# Substitutions in a minibinder against LolB

The starting design is an 89-residue helical minibinder that lays helices 1 and 3 across the strands and an adjoining loop of LolB, an outer-membrane lipoprotein from Pectobacterium carotovorum subsp. carotovorum.

Target sequence: CSVHQPTQTGKSPISPEWQQHQQKVQQLSQYQTRGAFAYISDSKRVSANFFWQDTPPQRYRLLLTNPLGSTELELRAQPDGVQITDNQGKRYVGKDAEYMIQQLTGMAIPLNNLRQWILGIPGDATEFTLDERYLLKTVTYRQGNQNWNVSYQSYNTELTPPLPTSLELVQGEQRIKLKMNNWMVK

Starting design: SMSANEKWVKYFNAYYDDEPIDWDDFMRALRIVLNNLMSELKSAIKAGDKKKARMYRSRATIFSLAAKQIARYIGKSLTDDDLEEIMSN

Computed backbone of the complex, before any changes:
């Protein structure tokens, strides 16, 4: 028998509370958030402010600015394609936002999944845990060459639905940390 | 010696790394950086340089939002009124 085991604090993903929460998040027609972003790998460290606007399913905007407030990169995704403007004002167009970000910045950011994970829902991931509040606590995502572990540190529970305020993504030596200080939802 | 910009970046990174931040030193760097941005904005407005004014206004706004975020992390209050006072000096 167990002498010491972690308190079982997680809730079941089949619980009605979790299912209702997911439904509320998935019904958001527009949202935006801003905060702090860090990308850390064995060869690169980037710290920035970010602003994220999303009108699901096919429209989103990401603005990265350096800690002093200067624009580093703006990305706009729309049904007809992706547009990135760099810090010199040069415009790039294409269809694959993740690929374009990686080519221009060297950051391997899982944007497609991040659109879900930033809202505290697992998206395509089938391995995840919940906390005592029926909110997403961890996600394990393994598909193709991606192997991300996501953990949530805090939520704004005054919002309906509650939304994350801090999460971290880890893949090998790569780490992405997001802290959201503000949410506006519709 | 470390400039105000370098101190600001240091504290921005400390916030990311969940490391302690000295409030008084943070506020000293904040004041200098924000006042410099406001000085550049005022100069651009006086010169009629619309593009430069837009740029510095945006930077000051983004900087102020980051400052409030870090203050909250430290457990301190930094209000829009506090920031307006700094920007007006």
């Amino acid at each position: 028998c167990s002498v010491h085991q972690p308190t079982q604090t997680g809730k079941s993903p089949i619980s009605p509370e979790w299912q209702q929460h997911q439904q509320k998040v998935q019904q958001l027609s527009q949202y935006q958030t801003r905060g702090a972003f860090a990308y850390i790998s064995d060869s690169k460290r980037v710290s920035a402010n970010f602003f994220w606007q999303d009108t699901p399913p096919q429209r989103y905007r990401l603005l990265l600015t350096n800690p002093l407030g200067s624009t580093e990169l703006e990305l706009r995704a729309q049904p007809d394609g992706v547009q990135i403007t760099d810090n010199q004002g040069k415009r790039y167009v294409g269809k694959d936002a993740e690929y374009m970000i990686q080519q221009l910045t060297g950051m391997a950011i899982p944007l497609n999944n991040l659109r879900q994970w930033i809202l505290g829902i697992p998206g395509d991931a089938t391995e995840f845990t919940l906390d005592e509040r029926y909110l997403l606590k961890t996600v394990t995502y393994r598909q193709g060459n991606q192997n991300w572990n996501v953990s949530y540190q805090s939520y704004n529970t005054e919002l309906t639905p509650p939304l994350p305020t801090s999460l971290e993504l880890v893949q090998g030596e790569q780490r992405i940390k997001l802290k959201m200080n503000n949410w506006m939802v519709k | 010696s470390m400039s105000a910009n370098e101190k600001w970046v240091k504290y921005f990174n400390a916030y990311y790394d969940d490391e302690p931040i000295d409030w008084d030193d943070f506020m000293r760097a904040l004041r200098i950086v924000l006042n410099n941005l406001m000085s550049e904005l005022k100069s651009a407005i006086k010169a009629g340089d619309k593009k430069k004014a837009r740029m510095y206004r945006s930077r000051a706004t983004i900087f102020s939002l980051a400052a409030k975020q870090i203050a909250r992390y430290i457990g301190k209050s930094l209000t829009d009124d506090d920031l307006e006072e700094i920007m007006s000096n």

On binder helix 1, F12, Y15 and Y16 cover the sheet around target A36 and S47, while binder D17 and D18 pair with target R45 and K179. Helix 3 reaches target R34 and N181, and binder W8 and F63 flank target L68 in the loop. All structures and effects described here come from computational prediction, not measurement.

1. The first variant is A29T/Q69D/R72K. Binder Q69 hydrogen-bonds to target N181 and the K179 backbone, R72 grazes N181, and A29 makes no lasting contact. Under these substitutions, the interface is predicted to become much stronger. D69 keeps the N181 bond and adds a salt bridge to target R34, and binder Y15 also bonds to N181. The new charge pair is the likeliest cause, though it is not isolated. This variant becomes the parent.

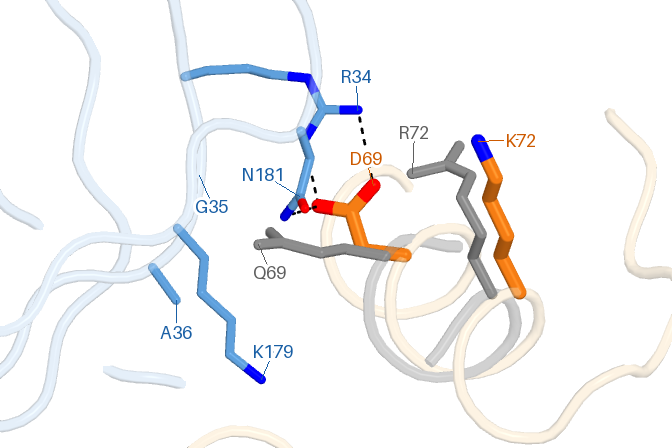
Q69D and R72K near target R34, K179 and N181, with old side chains gray, new ones orange and target residues blue. Dashes in these pictures mark polar contacts in a single prediction; the text goes by what most predictions agree on, which may be fewer bonds.

2. F12Y adds a hydroxyl to a ring lying against target S47, A48, N49 and P67. If it is made, binding is expected to be comparable, and the parent stays. Y12 hydrogen-bonds to target A48 and N49, but binder Y15 loses its backbone bond to target K179. The new bonds may only repay the cost of taking the hydroxyl out of water.

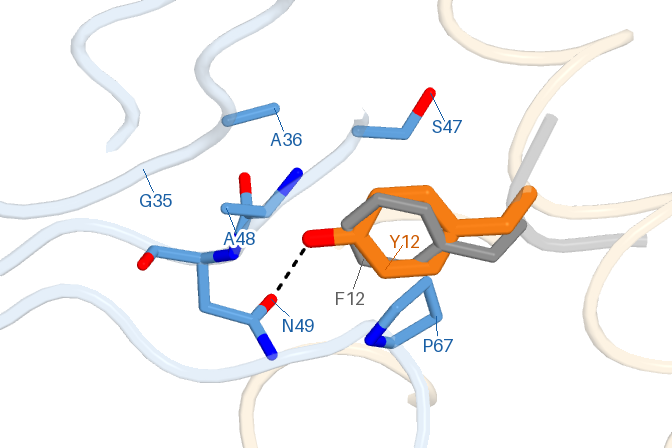
F12Y with target S47, A48, N49 and P67.

3. In L37Y/K72R, the old leucine only brushes target L68, and the lysine has no stable partner. With this pair, the modelled binder grips better, and both substitutions carry forward. Y37 reaches the L68 backbone with a hydrogen bond, while R72 sits near the like-charged target R34. The tyrosine looks the more helpful, but the two changed together.

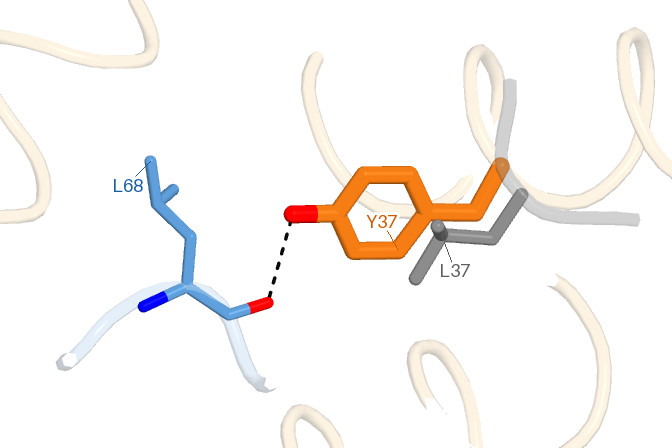
L37Y beside target L68.

4. N5I/L65W/D69K replaces the binder's N5 against target L68, its L65 against target R34 and F51, and its D69 against target R34 and N181. The computed outcome is strongly negative for binding. The binder adopts a different pose, in which none of the new residues holds a contact. Reversing the charge opposite R34 is a plausible cause, and the bulky tryptophan may contribute.

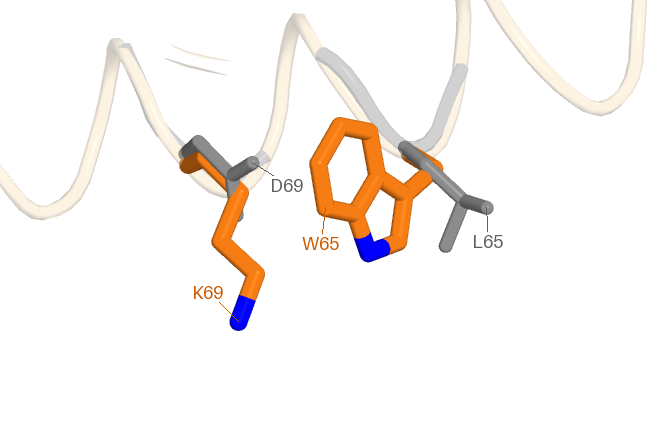
D69K and L65W, with the old binder superimposed on the new pose.

5. N5E/W8F alters two neighbours of target L68, of which W8 also covers target P67 and bonds to its backbone. Of parent and variant, neither is predicted to bind better, so the parent stays. E5 still touches L68, and F8 covers both loop residues, suggesting that the indole hydrogen bond is dispensable.

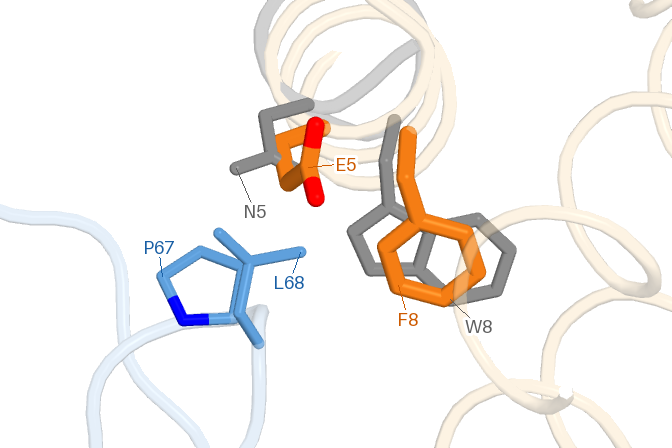
W8F and N5E beside target P67 and L68.

6. Y15F/D22S changes a tyrosine that rests on target K179 and bonds to N181, plus a binder loop residue outside the interface. The predicted interface becomes neither stronger nor weaker, and neither substitution is kept. F15 lies against target A36 and K179. The N181 bond and binder D18's salt bridge both disappear, so neither seems essential.

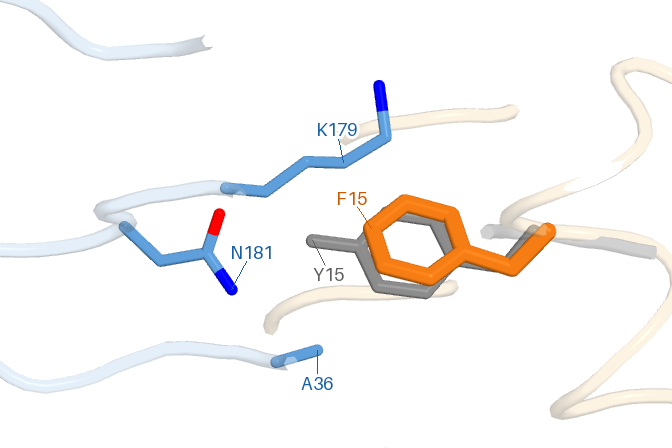
Y15F with target A36, K179 and N181.

7. T29A restores alanine at a helix 2 position with no persistent target contact. Binding is expected to be comparable, and T29 stays. A few contacts shift elsewhere, but the result suggests that threonine contributed little to the first variant.

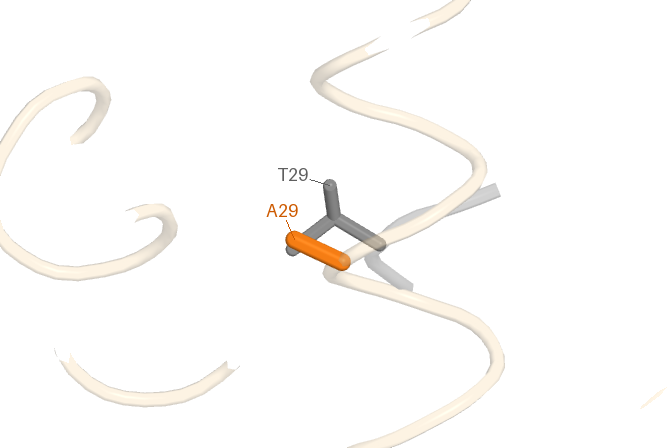
T29A, with no target residue near enough to draw.

8. F12Y/I62N/L65F changes three hydrophobic residues: binder F12 spans target A36 to P67 across the sheet, I62 touches target N49, F51, T65 and G69, and L65 meets target R34 and F51. The modelled binder grips worse. Y12 and N62 form new hydrogen bonds, but neither N62 nor F65 reaches F51. Since F12Y alone was neutral, lost nonpolar packing on helix 3 is the likelier explanation.

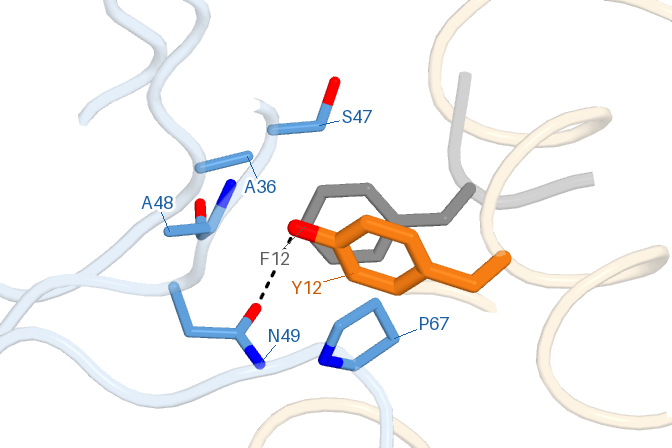
F12Y among target A36, S47, A48, N49 and P67.

9. Y16I replaces a ring that covers target A36, F37, A38 and K177 and hydrogen-bonds to the target backbone. Against the parent, the computed outcome is positive for binding, and I16 carries forward. Isoleucine touches the same four residues without any hydrogen bonds. A compact aliphatic side chain may suit this alanine-rich patch better.

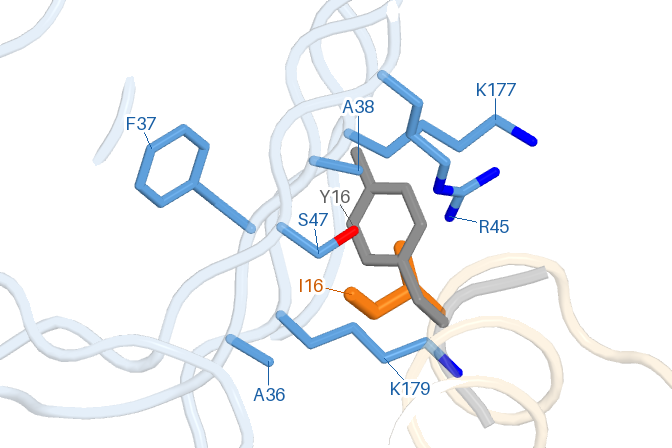
Y16I over target A36, F37, A38 and K177.

10. T29I/Y37L changes the noncontacting threonine and removes the tyrosine bonded to the target L68 backbone. Neither parent nor variant is the better predicted binder, and the parent stands. I29 makes no stable contact, and L37 only skims L68. That weakens the case for Y37 in variant 3, whose gain the contacts do not fully explain.

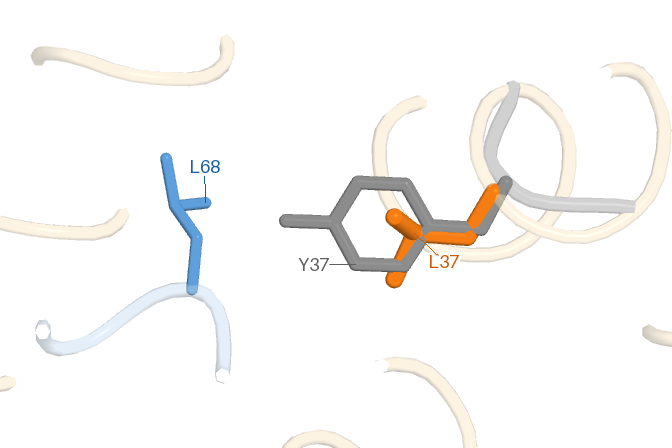
Y37L beside target L68.

11. L65Y replaces the leucine lying against target R34 and F51. The interface is predicted to stay about as strong, and leucine is retained. Y65 keeps both contacts, so the site apparently accommodates a ring without rewarding it.

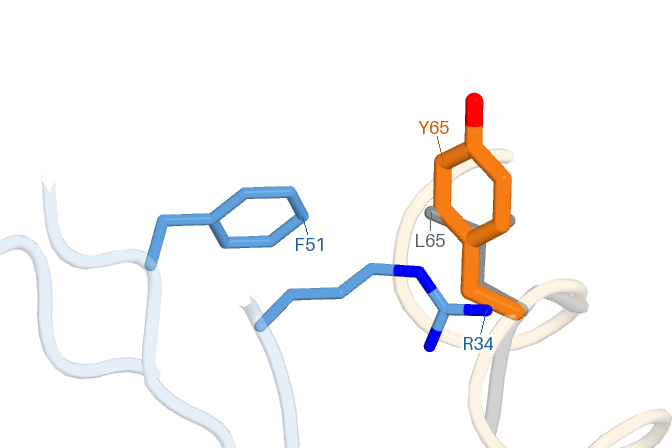
L65Y with target R34 and F51.

12. W8F/Y73F changes the tryptophan on target P67 and L68 and a tyrosine at the fringe of target K179. Expected binding is comparable, leaving the parent unchanged. F73 remains marginal, and F8 again preserves the loop packing without the hydrogen bond.

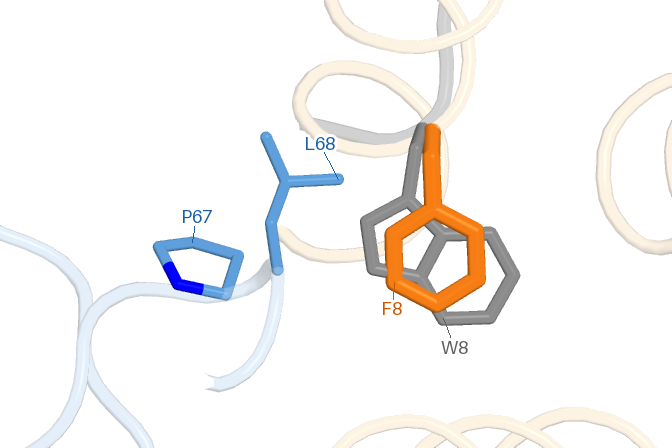
W8F against target P67 and L68.

13. In I16Q/D17Y, the old isoleucine covers the target's alanine patch, and the aspartate pairs with target R45 and K177. The binder is predicted to grip worse. Q16 bonds to the K177 backbone but leaves target F37, while Y17 trades both salt bridges for contact with target A38, I40 and K177. Either the added polarity or the lost charge could be responsible.

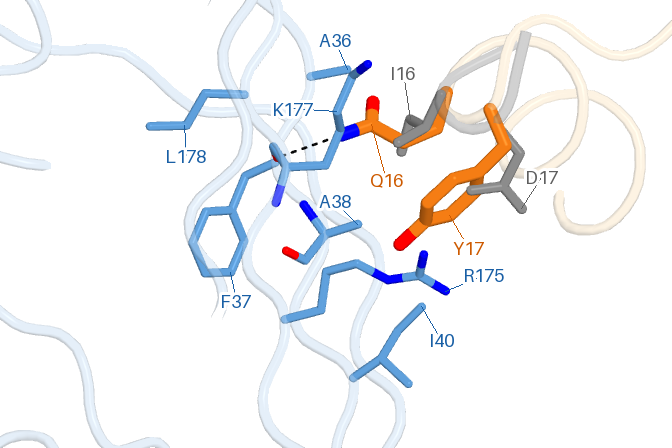
I16Q and D17Y near target A36, F37, A38, I40 and K177.

14. I16Q/L65D changes that same isoleucine along with the leucine on target R34 and F51. The computed effect on binding is negative. Q16 behaves as before, and D65 gains a salt bridge to R34 but gives up F51. Polar bonds seem a poor replacement for hydrophobic cover here, although neither substitution is tested alone.

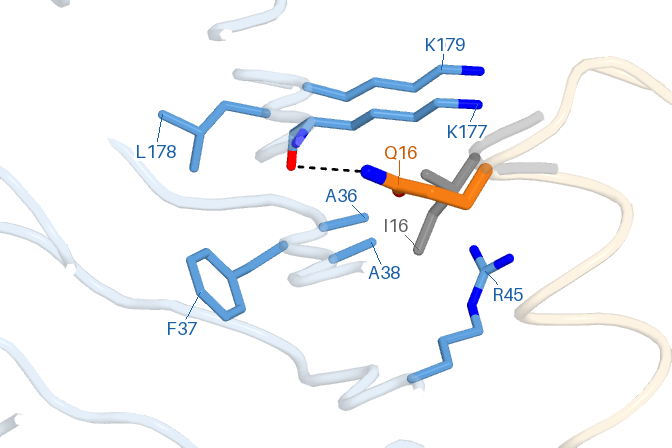
I16Q with target A36, F37, A38 and K177.

15. N13R/F63G replaces an asparagine bonded to target R45 and S47 and a ring against target L68. Of the two designs, the parent is the better predicted binder. R13 loses those bonds and brings positive charge beside R45, while G63 loses the loop contact and may loosen helix 3. Both could hurt.

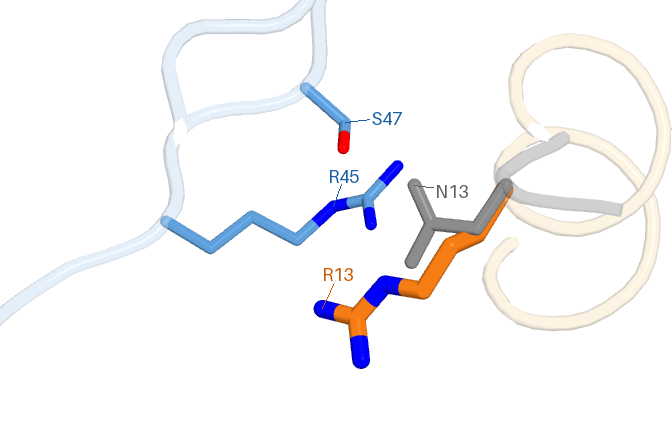
N13R beside target R45 and S47.

16. W8L puts leucine in place of the indole spanning target P67 and L68. The modelled interface becomes weaker. L8 touches only L68, losing both the packing and the hydrogen bond at P67. Phenylalanine also lacks that bond and was tolerated, so the missing ring contact probably matters more.

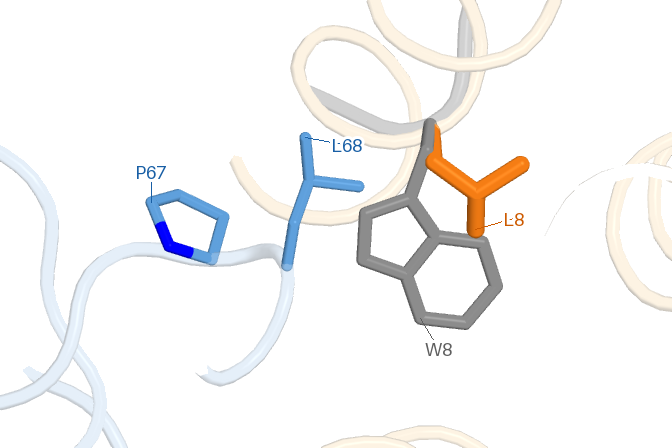
W8L beside target P67 and L68.

The best design overall is variant 9, which carries Y16I/A29T/L37Y/Q69D, with position 72 back at arginine. It is predicted to bind far better than the start, and its interface is modelled with confidence.

Final design: SMSANEKWVKYFNAYIDDEPIDWDDFMRTLRIVLNNYMSELKSAIKAGDKKKARMYRSRATIFSLAAKDIARYIGKSLTDDDLEEIMSN

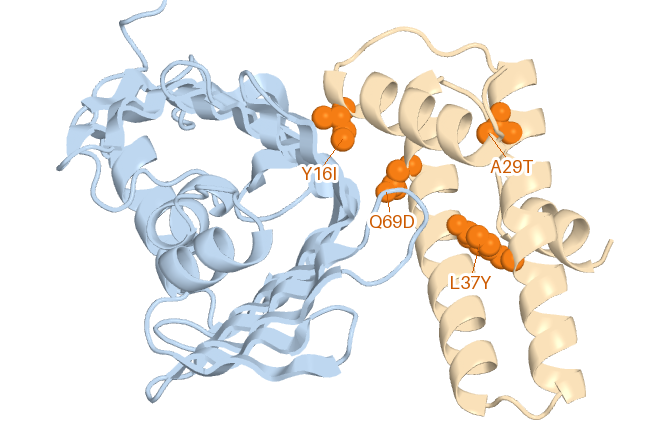
The final complex, with the target pale blue, the binder pale orange and side chains that differ from the start as orange spheres.

Against LolB, the predictions favor a hydrophobic centre bordered by acidic residues. On the binder, that means isoleucine at 16 over target A36 and A38, an aromatic at 12 near target N49, and an aromatic at 8 across target P67 and L68. Evidence from combined substitutions also supports nonpolar packing from binder positions 62 and 65 onto target F51, and from 63 onto target L68. At the border, the favored design has aspartate at 69 facing target R34, aspartate at 17 facing target R45 and K177, and a neutral asparagine at 13.

The predictions argue against positive charge at binder positions 13 and 69, glutamine at 16, small polar residues at 62 or 65, and leucine at 8. Extra hydrogen bonds bring no dependable predicted gain, so they are a poor reason to give up packing.